The target is an SCP2 sterol-binding domain-containing protein from an Actinomycetes bacterium, possibly represented here by a single domain.

Target sequence: MGGLNMPEFPTEDWFQAYVEAINASEEYAEFAATWEGDVVIQIDAEPDKGVTEDVHGLLDLWHGGCRGGGIVDEERAAAAEFAVRAPYSRWKDVIHGDLEPIKGLVQGKLRVRGDLPKILRYVKGTQELAYIAGQVDTTFPDES

The binder is a nanobody, numbered sequentially along its chain rather than by an antibody scheme.

Starting sequence: EVQLVESGGGLVQAGGSLRLSCVASGITLEDAFMAWYRQPPGNERDWVATIIGEYTFYADSVKGRFTVSRDNAKNTLYLQMNSLEPEDTATYYCWDMERKIWGQGTLVTVSS

Computed backbone of the complex, before any changes:
Amino acid sequence: MGGLNMPEFPTEDWFQAYVEAINASEEYAEFAATWEGDVVIQIDAEPDKGVTEDVHGLLDLWHGGCRGGGIVDEERAAAAEFAVRAPYSRWKDVIHGDLEPIKGLVQGKLRVRGDLPKILRYVKGTQELAYIAGQVDTTFPDES
Amino acid sequence: EVQLVESGGGLVQAGGSLRLSCVASGITLEDAFMAWYRQPPGNERDWVATIIGEYTFYADSVKGRFTVSRDNAKNTLYLQMNSLEPEDTATYYCWDMERKIWGQGTLVTVSS
């Protein structure tokens, strides 16, 4: 066992920590109580920043929680009801609180496959998911 | 048939105010996801503001100066523009995000 662990974004360990954090949030449970639909976070590679391949992180979001998740292949990712796509550095901006997620969705900086209006009916839930991601003790491959 | 008709544009001096209107027919604005965009001369359309239910969102360049609102009784979307600057000169459009329908636009010219 190592000491205190801070998962690196966007690794499997990071997505598992994120799923745990989502399920610990009473706010998310309230704000997204009626949400049904899995979501893939698609992270486009930026090799010069240490992310050499695209990453598809699945979140099985259901009734104010997440029933599971983690990194999946492209075939499984394509089967999800929603995908939200952006480059690694833009996702880092979301995690740091530098890109507000609703603005990102509306401006197309976070590109959606699926019913965007459904996502936007859950404004507080969407904002809470980004806040929770920012609360994960995260390391980034392009930061010391 | 869904139609969006903007009005209220015109010529205004820097520091002045205008209120734009977008009258909708064929939809109920209360249930709609609506936005304002603007197209400066010779440029692409830029996002200005969005209203979704009770939530409003603004581009950084207009935050604190512009206010989006809706009058459900008149089925009308508004953009109140205060402290106008020459850089606000553009054709302003309302946009129905779900149906992907633009209005025809209303020209705002801000003079020095």

The site is mostly helical. It includes the target's Ile102, Lys103, Val106 and Gln107, a later stretch of Leu116, Pro117, Leu120, Arg121, Val123, Lys124 and Gln127, and the loop residue Glu100.

All complexes here are models, and the binding outcomes are predicted from them rather than measured. Each mutant carries one or two swaps in the binder and is compared with the running best. At first that is the starting design, which has no reliably modelled position on the target.

## Mutant 1: positions 57 and 98

Phe57 to Gly in CDR2, together with Glu98 to Tyr in CDR3, is predicted to impair binding. The pair removes a ring from one loop and trades an acid for a ring in the other. Neither design docks convincingly, so contacts cannot explain the decline, and both swaps are dropped.

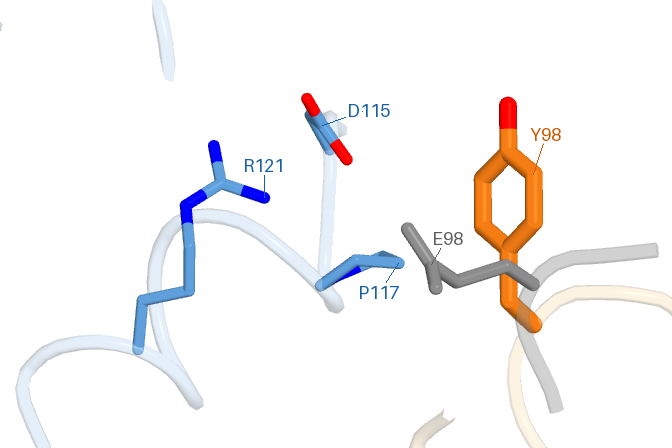
Glu98 to Tyr near the target's Asp115, Pro117 and Arg121, with the old side chain gray, the new one orange and target residues blue. Each close-up shows one of several predicted models, with close polar atoms joined by dashes; some don't hold up in repeat predictions, and the text doesn't count them.

## Mutant 2: positions 52 and 98

Combining Ile52 to Ser in CDR2 with Glu98 to Phe is also predicted to impair binding. Placement remains uncertain. Both mutants so far give up the negative charge at 98, but each also shrinks a hydrophobic CDR2 residue, so the cause is unresolved. The starting design stays.

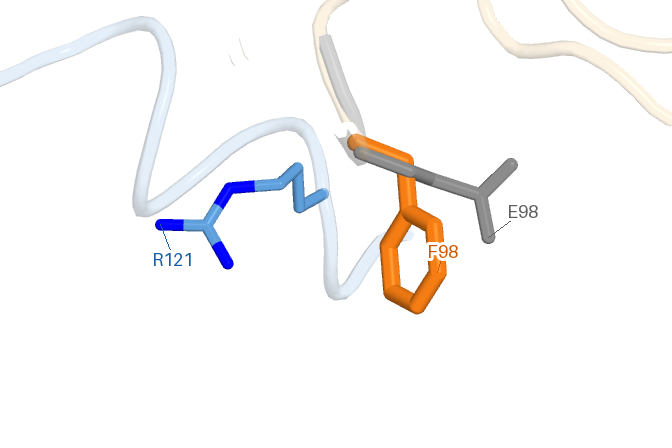
Glu98 to Phe near the target's Arg121, with the old binder laid onto the new pose.

## Mutant 3: position 57

Phe57 to Leu leaves predicted binding about the same. One hydrophobic side chain replaces another, and with neither version reliably placed, the comparison says little about what this position needs. Phe57 is retained.

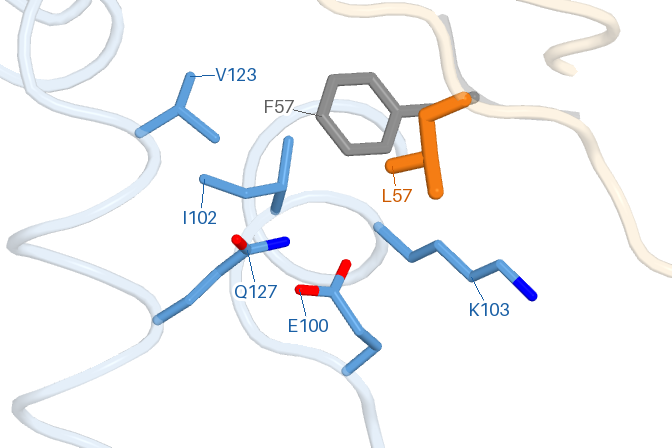
Phe57 to Leu beside the target's Glu100, Ile102, Lys103, Val123 and Gln127.

## Mutant 4: position 55

Tyr55 to Phe, in CDR2, is predicted to improve binding. The binder now settles into a credible pose, with Phe55 against the target's Val123 and Lys124. The swap removes only a hydroxyl, which suggests that a wholly nonpolar ring better suits the valine and the hydrocarbon part of the lysine. This mutant becomes the running best.

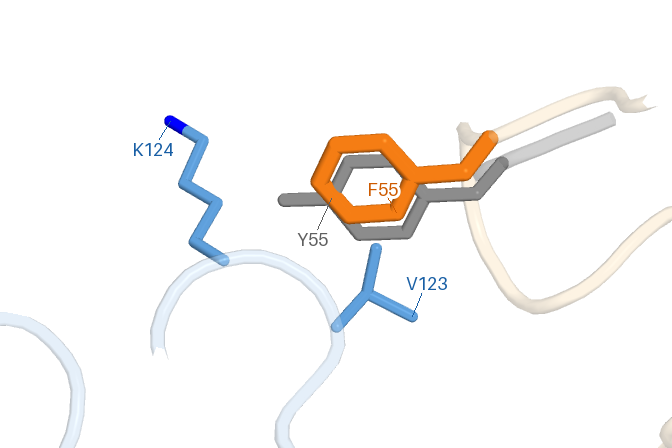
Tyr55 to Phe beside the target's Val123 and Lys124.

## Mutant 5: positions 33 and 55

Phe33 to Arg in CDR1, paired with Phe55 to Glu, is predicted to impair binding severely. In the running best, Phe33 rests on the target's Pro117, Leu120 and Arg121, and Phe55 on its Val123 and Lys124. The mutant has no dependable pose. Charges probably fit these largely nonpolar contacts poorly, and Arg33 might also repel the target's Arg121, though the two effects cannot be separated. Neither swap is kept.

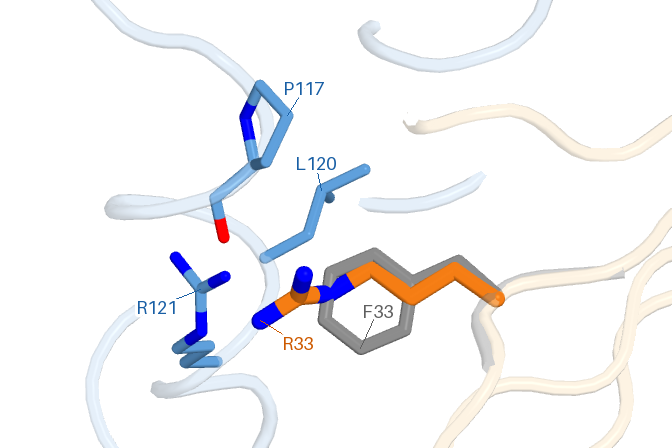
Phe33 to Arg near the target's Pro117, Leu120 and Arg121, with the mutant laid onto the earlier pose.

## Mutant 6: positions 52 and 55

With Ile52 to Asp and Phe55 to Met, a large impairment of binding is predicted. Ile52 had been lying against the target's Leu120 and Val123, next to the Phe55 contact, and now the docking becomes uncertain. Burying a carboxylate there would plausibly be costly, but losing the ring at 55 may matter too. Both swaps are discarded.

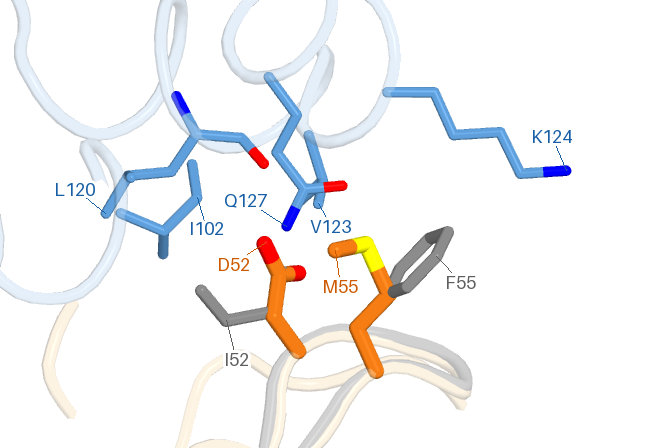
Ile52 to Asp and Phe55 to Met near the target's Ile102, Leu120, Val123, Lys124 and Gln127, with the mutant laid onto the earlier pose.

## Mutant 7: positions 57 and 97

Phe57 to Arg, alongside Met97 to Phe in CDR3, is predicted to impair binding greatly. Before the swaps, Phe57 contacts the target's Ile102 and Lys103, and Met97 its Leu120. Afterwards the model cannot place the binder with confidence. Arginine might be unwelcome beside that lysine, or the new ring might crowd the leucine, and this mutant alone cannot tell which. The running best stands.

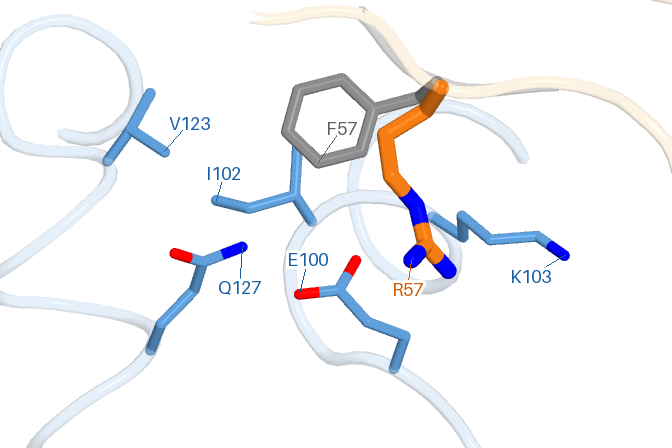
Phe57 to Arg near the target's Glu100, Ile102, Lys103, Val123 and Gln127, with the mutant laid onto the earlier pose.

## Mutant 8: position 55

On its own, Phe55 to Arg is predicted to impair binding sharply. The well-defined pose disappears, and with it the ring's contact with the target's Val123 and Lys124. A likely reason is that arginine covers the valine poorly while bringing positive charge close to the lysine. Phe55 stays.

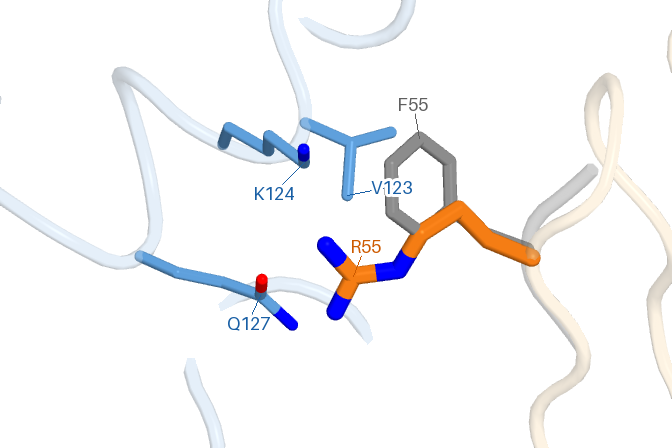
Phe55 to Arg near the target's Val123, Lys124 and Gln127, with the mutant laid onto the earlier pose.

## Mutant 9: positions 57 and 97

Phe57 to Trp with Met97 to Phe is predicted to improve binding. Trp57 keeps the contact with the target's Ile102, exchanges Lys103 for Val123, and hydrogen bonds to Glu100. Phe97 covers the target's Val106 as well as Leu120, and the binder's framework Tyr37 gains a hydrogen bond to the backbone of that valine.

Mutant 7 differs only at 57, which points to arginine as the trouble there. How the present gain divides between Trp57 and Phe97 is unknown, and both enter the running best.

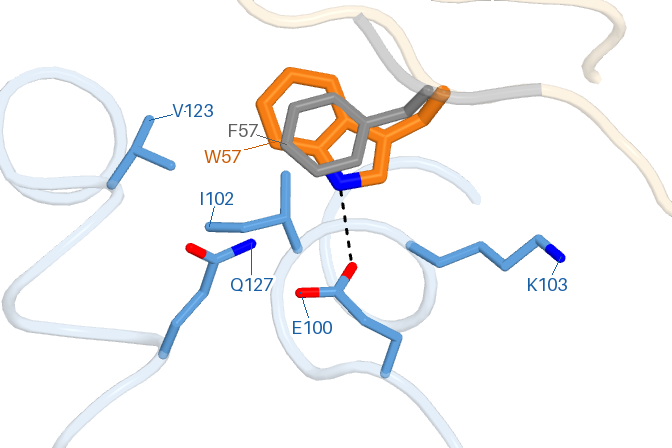
Phe57 to Trp beside the target's Glu100, Ile102, Lys103, Val123 and Gln127.

## Mutant 10: position 58

The CDR2 swap Tyr58 to Met is predicted to impair binding. Both residues make the same backbone hydrogen bond to the target's Lys103, so the contacts do not account for the loss. The tyrosine ring may help support the binder's own structure, and it is retained.

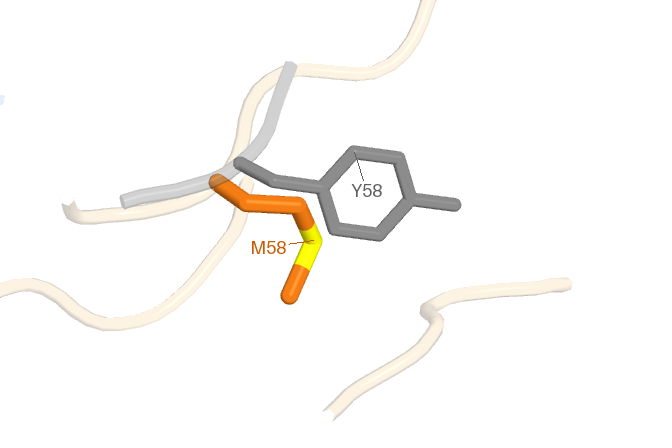
Tyr58 to Met, with no target residue close enough to be drawn.

## Mutant 11: position 53

For Gly53 to Pro, in CDR2, the prediction is greatly impaired binding. Gly53 has no consistent contact with the target, yet replacing it leaves the binder without a reliable pose. Glycine permits backbone angles that proline forbids, so the swap may distort the loop that presents Ile52, Phe55 and Trp57. The glycine stays.

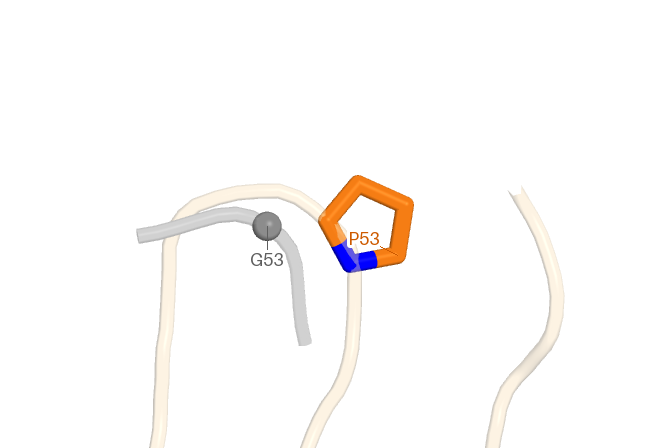
Gly53 to Pro, with no target residue near enough to appear.

## Mutant 12: position 33

Phe33 to Ile is predicted to improve binding greatly. Isoleucine meets the same target residues as the ring did, Pro117, Leu120 and Arg121, but the surrounding contacts shift. The binder's Asp31 gains a backbone hydrogen bond to the target's Arg121, and its Thr50 now touches the target's Val106, while Tyr37 loses its hydrogen bond to that valine. A smaller, branched side chain may let CDR1 sit closer to the helix. Ile33 joins the running best.

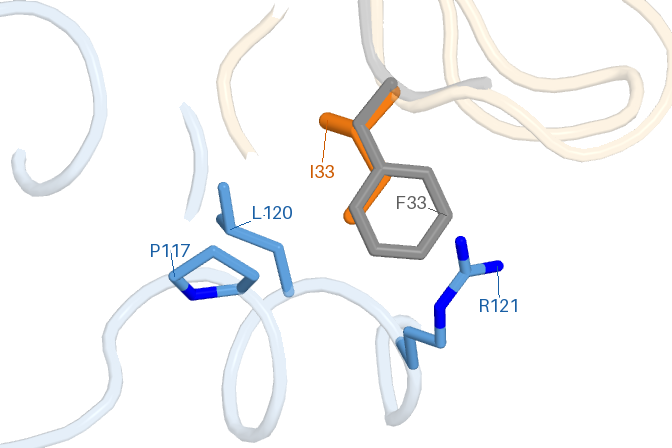
Phe33 to Ile beside the target's Pro117, Leu120 and Arg121.

## Mutant 13: positions 31 and 55

Predicted binding is essentially unchanged by Asp31 to Asn in CDR1 plus Phe55 to Trp. Asn31 preserves the backbone hydrogen bond to the target's Arg121, and Trp55 lies on its Val123 and Lys124 as phenylalanine did. Unless opposing effects cancel, the charge at 31 is dispensable and position 55 has room for a larger ring. Neither swap is carried forward.

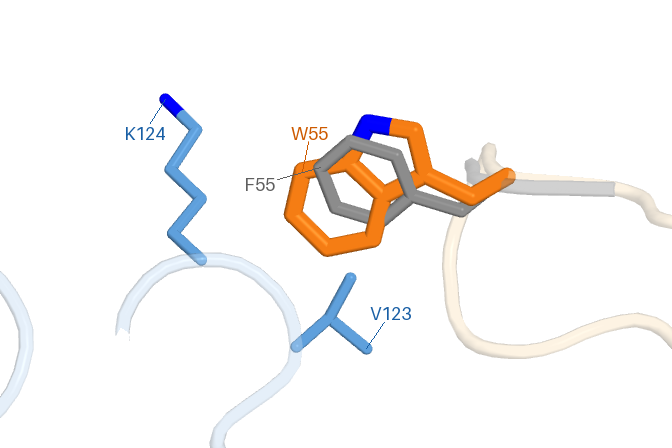
Phe55 to Trp beside the target's Val123 and Lys124.

## Mutant 14: positions 58 and 97

Together, Tyr58 to Asp and Phe97 to Pro are predicted to impair binding. The backbone hydrogen bond from 58 to the target's Lys103 survives. Phe97, which in the running best spans the target's Val106, Leu116 and Leu120, gives way to a proline that only grazes Pro117. Lost hydrophobic cover is a plausible cause, although replacing Tyr58 was already unfavorable in mutant 10. Both swaps are rejected.

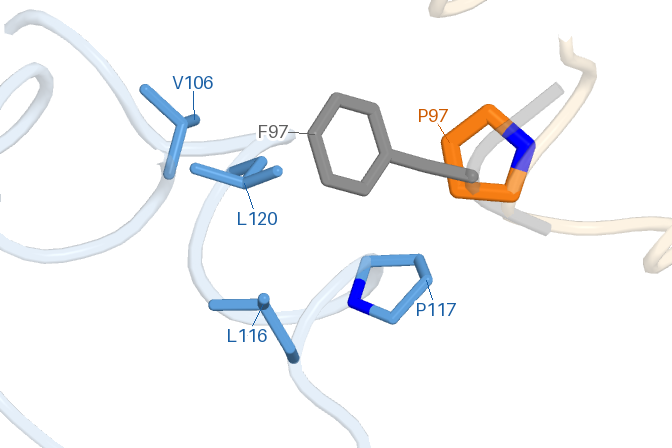
Phe97 to Pro near the target's Val106, Leu116, Pro117 and Leu120.

## Mutant 15: position 97

Binding is predicted to be impaired by Phe97 to Asn. The short polar side chain loses the target's Val106 and makes only glancing contact with its Leu116, Pro117 and Leu120. As a single swap, this is cleaner evidence that the hydrophobic patch favors a large nonpolar partner. Phe97 remains.

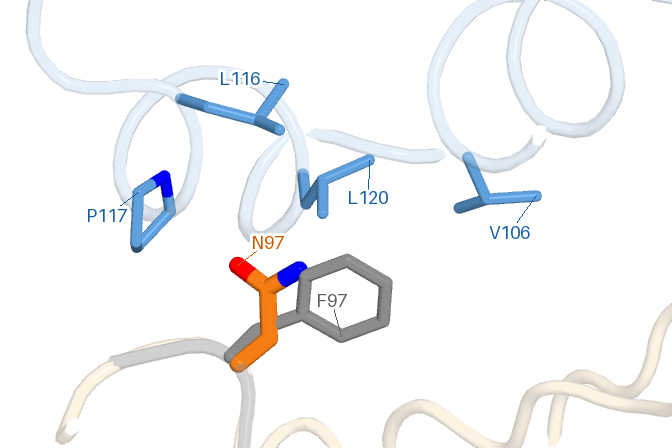
Phe97 to Asn near the target's Val106, Leu116, Pro117 and Leu120.

## Mutant 16: positions 50 and 97

Thr50 to Gly in CDR2, combined with Phe97 to Tyr, is predicted to impair binding heavily. Glycine gives up threonine's contact with the target's Val106. Tyr97 still rests on the target's Val106 and Leu120 but no longer on Leu116. A cavity at 50, a looser backbone or a hydroxyl in nonpolar surroundings could each contribute. The running best is unchanged.

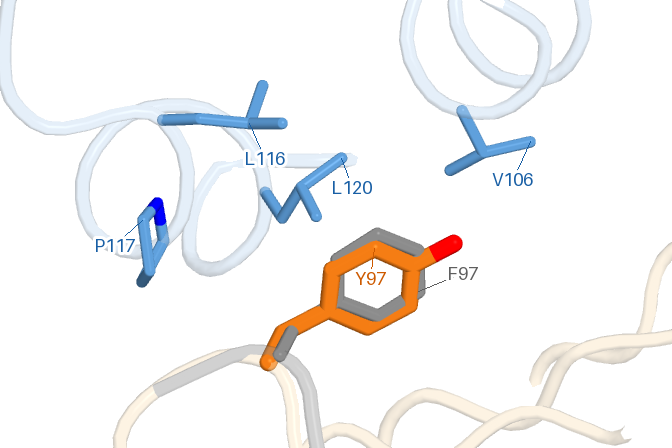
Phe97 to Tyr near the target's Val106, Leu116, Pro117 and Leu120.

## Mutant 17: positions 33 and 98

Ile33 to Glu with Glu98 to Asp brings a large predicted impairment of binding. In the running best, Ile33 sits on the target's Pro117, Leu120 and Arg121, while Glu98 leans on that proline and forms a salt bridge with the arginine. The mutant cannot be placed reliably. Glu33 would put a charge on nonpolar surface, and the shorter Asp98 may struggle to reach the arginine. Either could be responsible, and neither is kept.

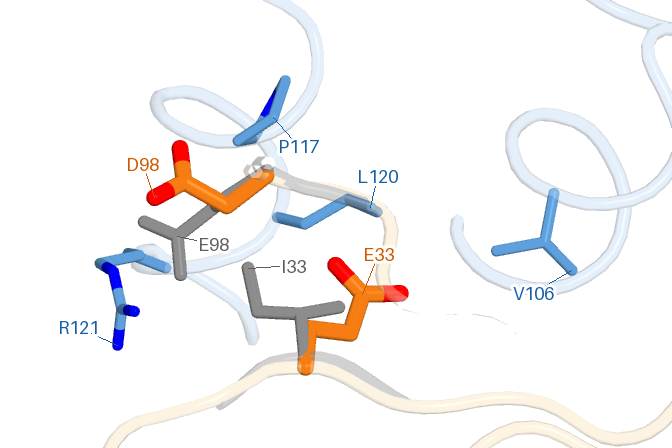
Ile33 to Glu and Glu98 to Asp near the target's Val106, Pro117, Leu120 and Arg121, with the mutant laid onto the earlier pose.

## Mutant 18: positions 31 and 57

Asp31 to Tyr, together with Trp57 to Phe, is predicted to improve binding. Tyr31 keeps the backbone hydrogen bond to the target's Arg121. Phe57 forgoes the hydrogen bond to the target's Glu100, holds on to Ile102 and Val123, and regains Lys103, while the binder's Thr50 loses touch with the target's Val106. These shifts do not clearly explain the gain or assign it to one swap, but they suggest that the Glu100 bond is optional. Both swaps are kept.

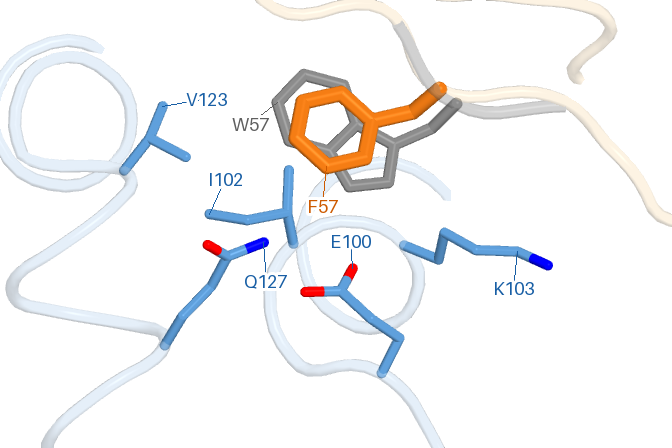
Trp57 to Phe beside the target's Glu100, Ile102, Lys103, Val123 and Gln127.

## The final design

Mutant 18 is the best overall, with a confidently modelled interface and predicted binding greatly improved over the start. Its net swaps are Asp31 to Tyr, Phe33 to Ile, Tyr55 to Phe and Met97 to Phe, with position 57 back at phenylalanine.

Final sequence: EVQLVESGGGLVQAGGSLRLSCVASGITLEYAIMAWYRQPPGNERDWVATIIGEFTFYADSVKGRFTVSRDNAKNTLYLQMNSLEPEDTATYYCWDFERKIWGQGTLVTVSS

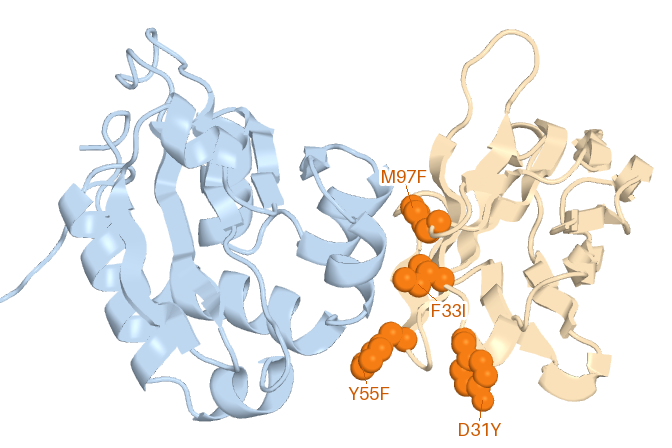
The whole final complex, with the target pale blue, the binder pale orange and side chains that differ from the start as orange spheres.

## What the predictions favor

The predictions favor nonpolar cover for the target's exposed hydrophobic helix surface. On the binder, compact Ile33 suits the target's Pro117, Leu120 and Arg121 far better than phenylalanine does. Ile52 covers the target's Leu120 and Val123. Position 55 favors a ring without a hydroxyl against the target's Val123 and Lys124, and 57 does well with an aromatic beside its Ile102 and Val123. Phe97 supplies bulk over the target's Val106, Leu116 and Leu120.

Polar contacts complete the model. The binder's Glu98 and Asp60 form salt bridges with the target's Arg121 and Lys103, respectively, and binder positions 31 and 58 make backbone hydrogen bonds to the same pair. In the framework, Tyr37 again hydrogen bonds to the backbone of the target's Val106, and Trp47 lies against its Lys103, Val106 and Gln107. None of Tyr37, Trp47 and Asp60 is varied, and Glu98 is never swapped alone, so their importance is inferred mainly from the structure.

The predictions argue against arginine at binder positions 55 and 57, a small polar residue at 97, proline in place of Gly53, and replacing Tyr58. Charges at 33 and 52 also look unfavorable, although that evidence comes only from paired swaps.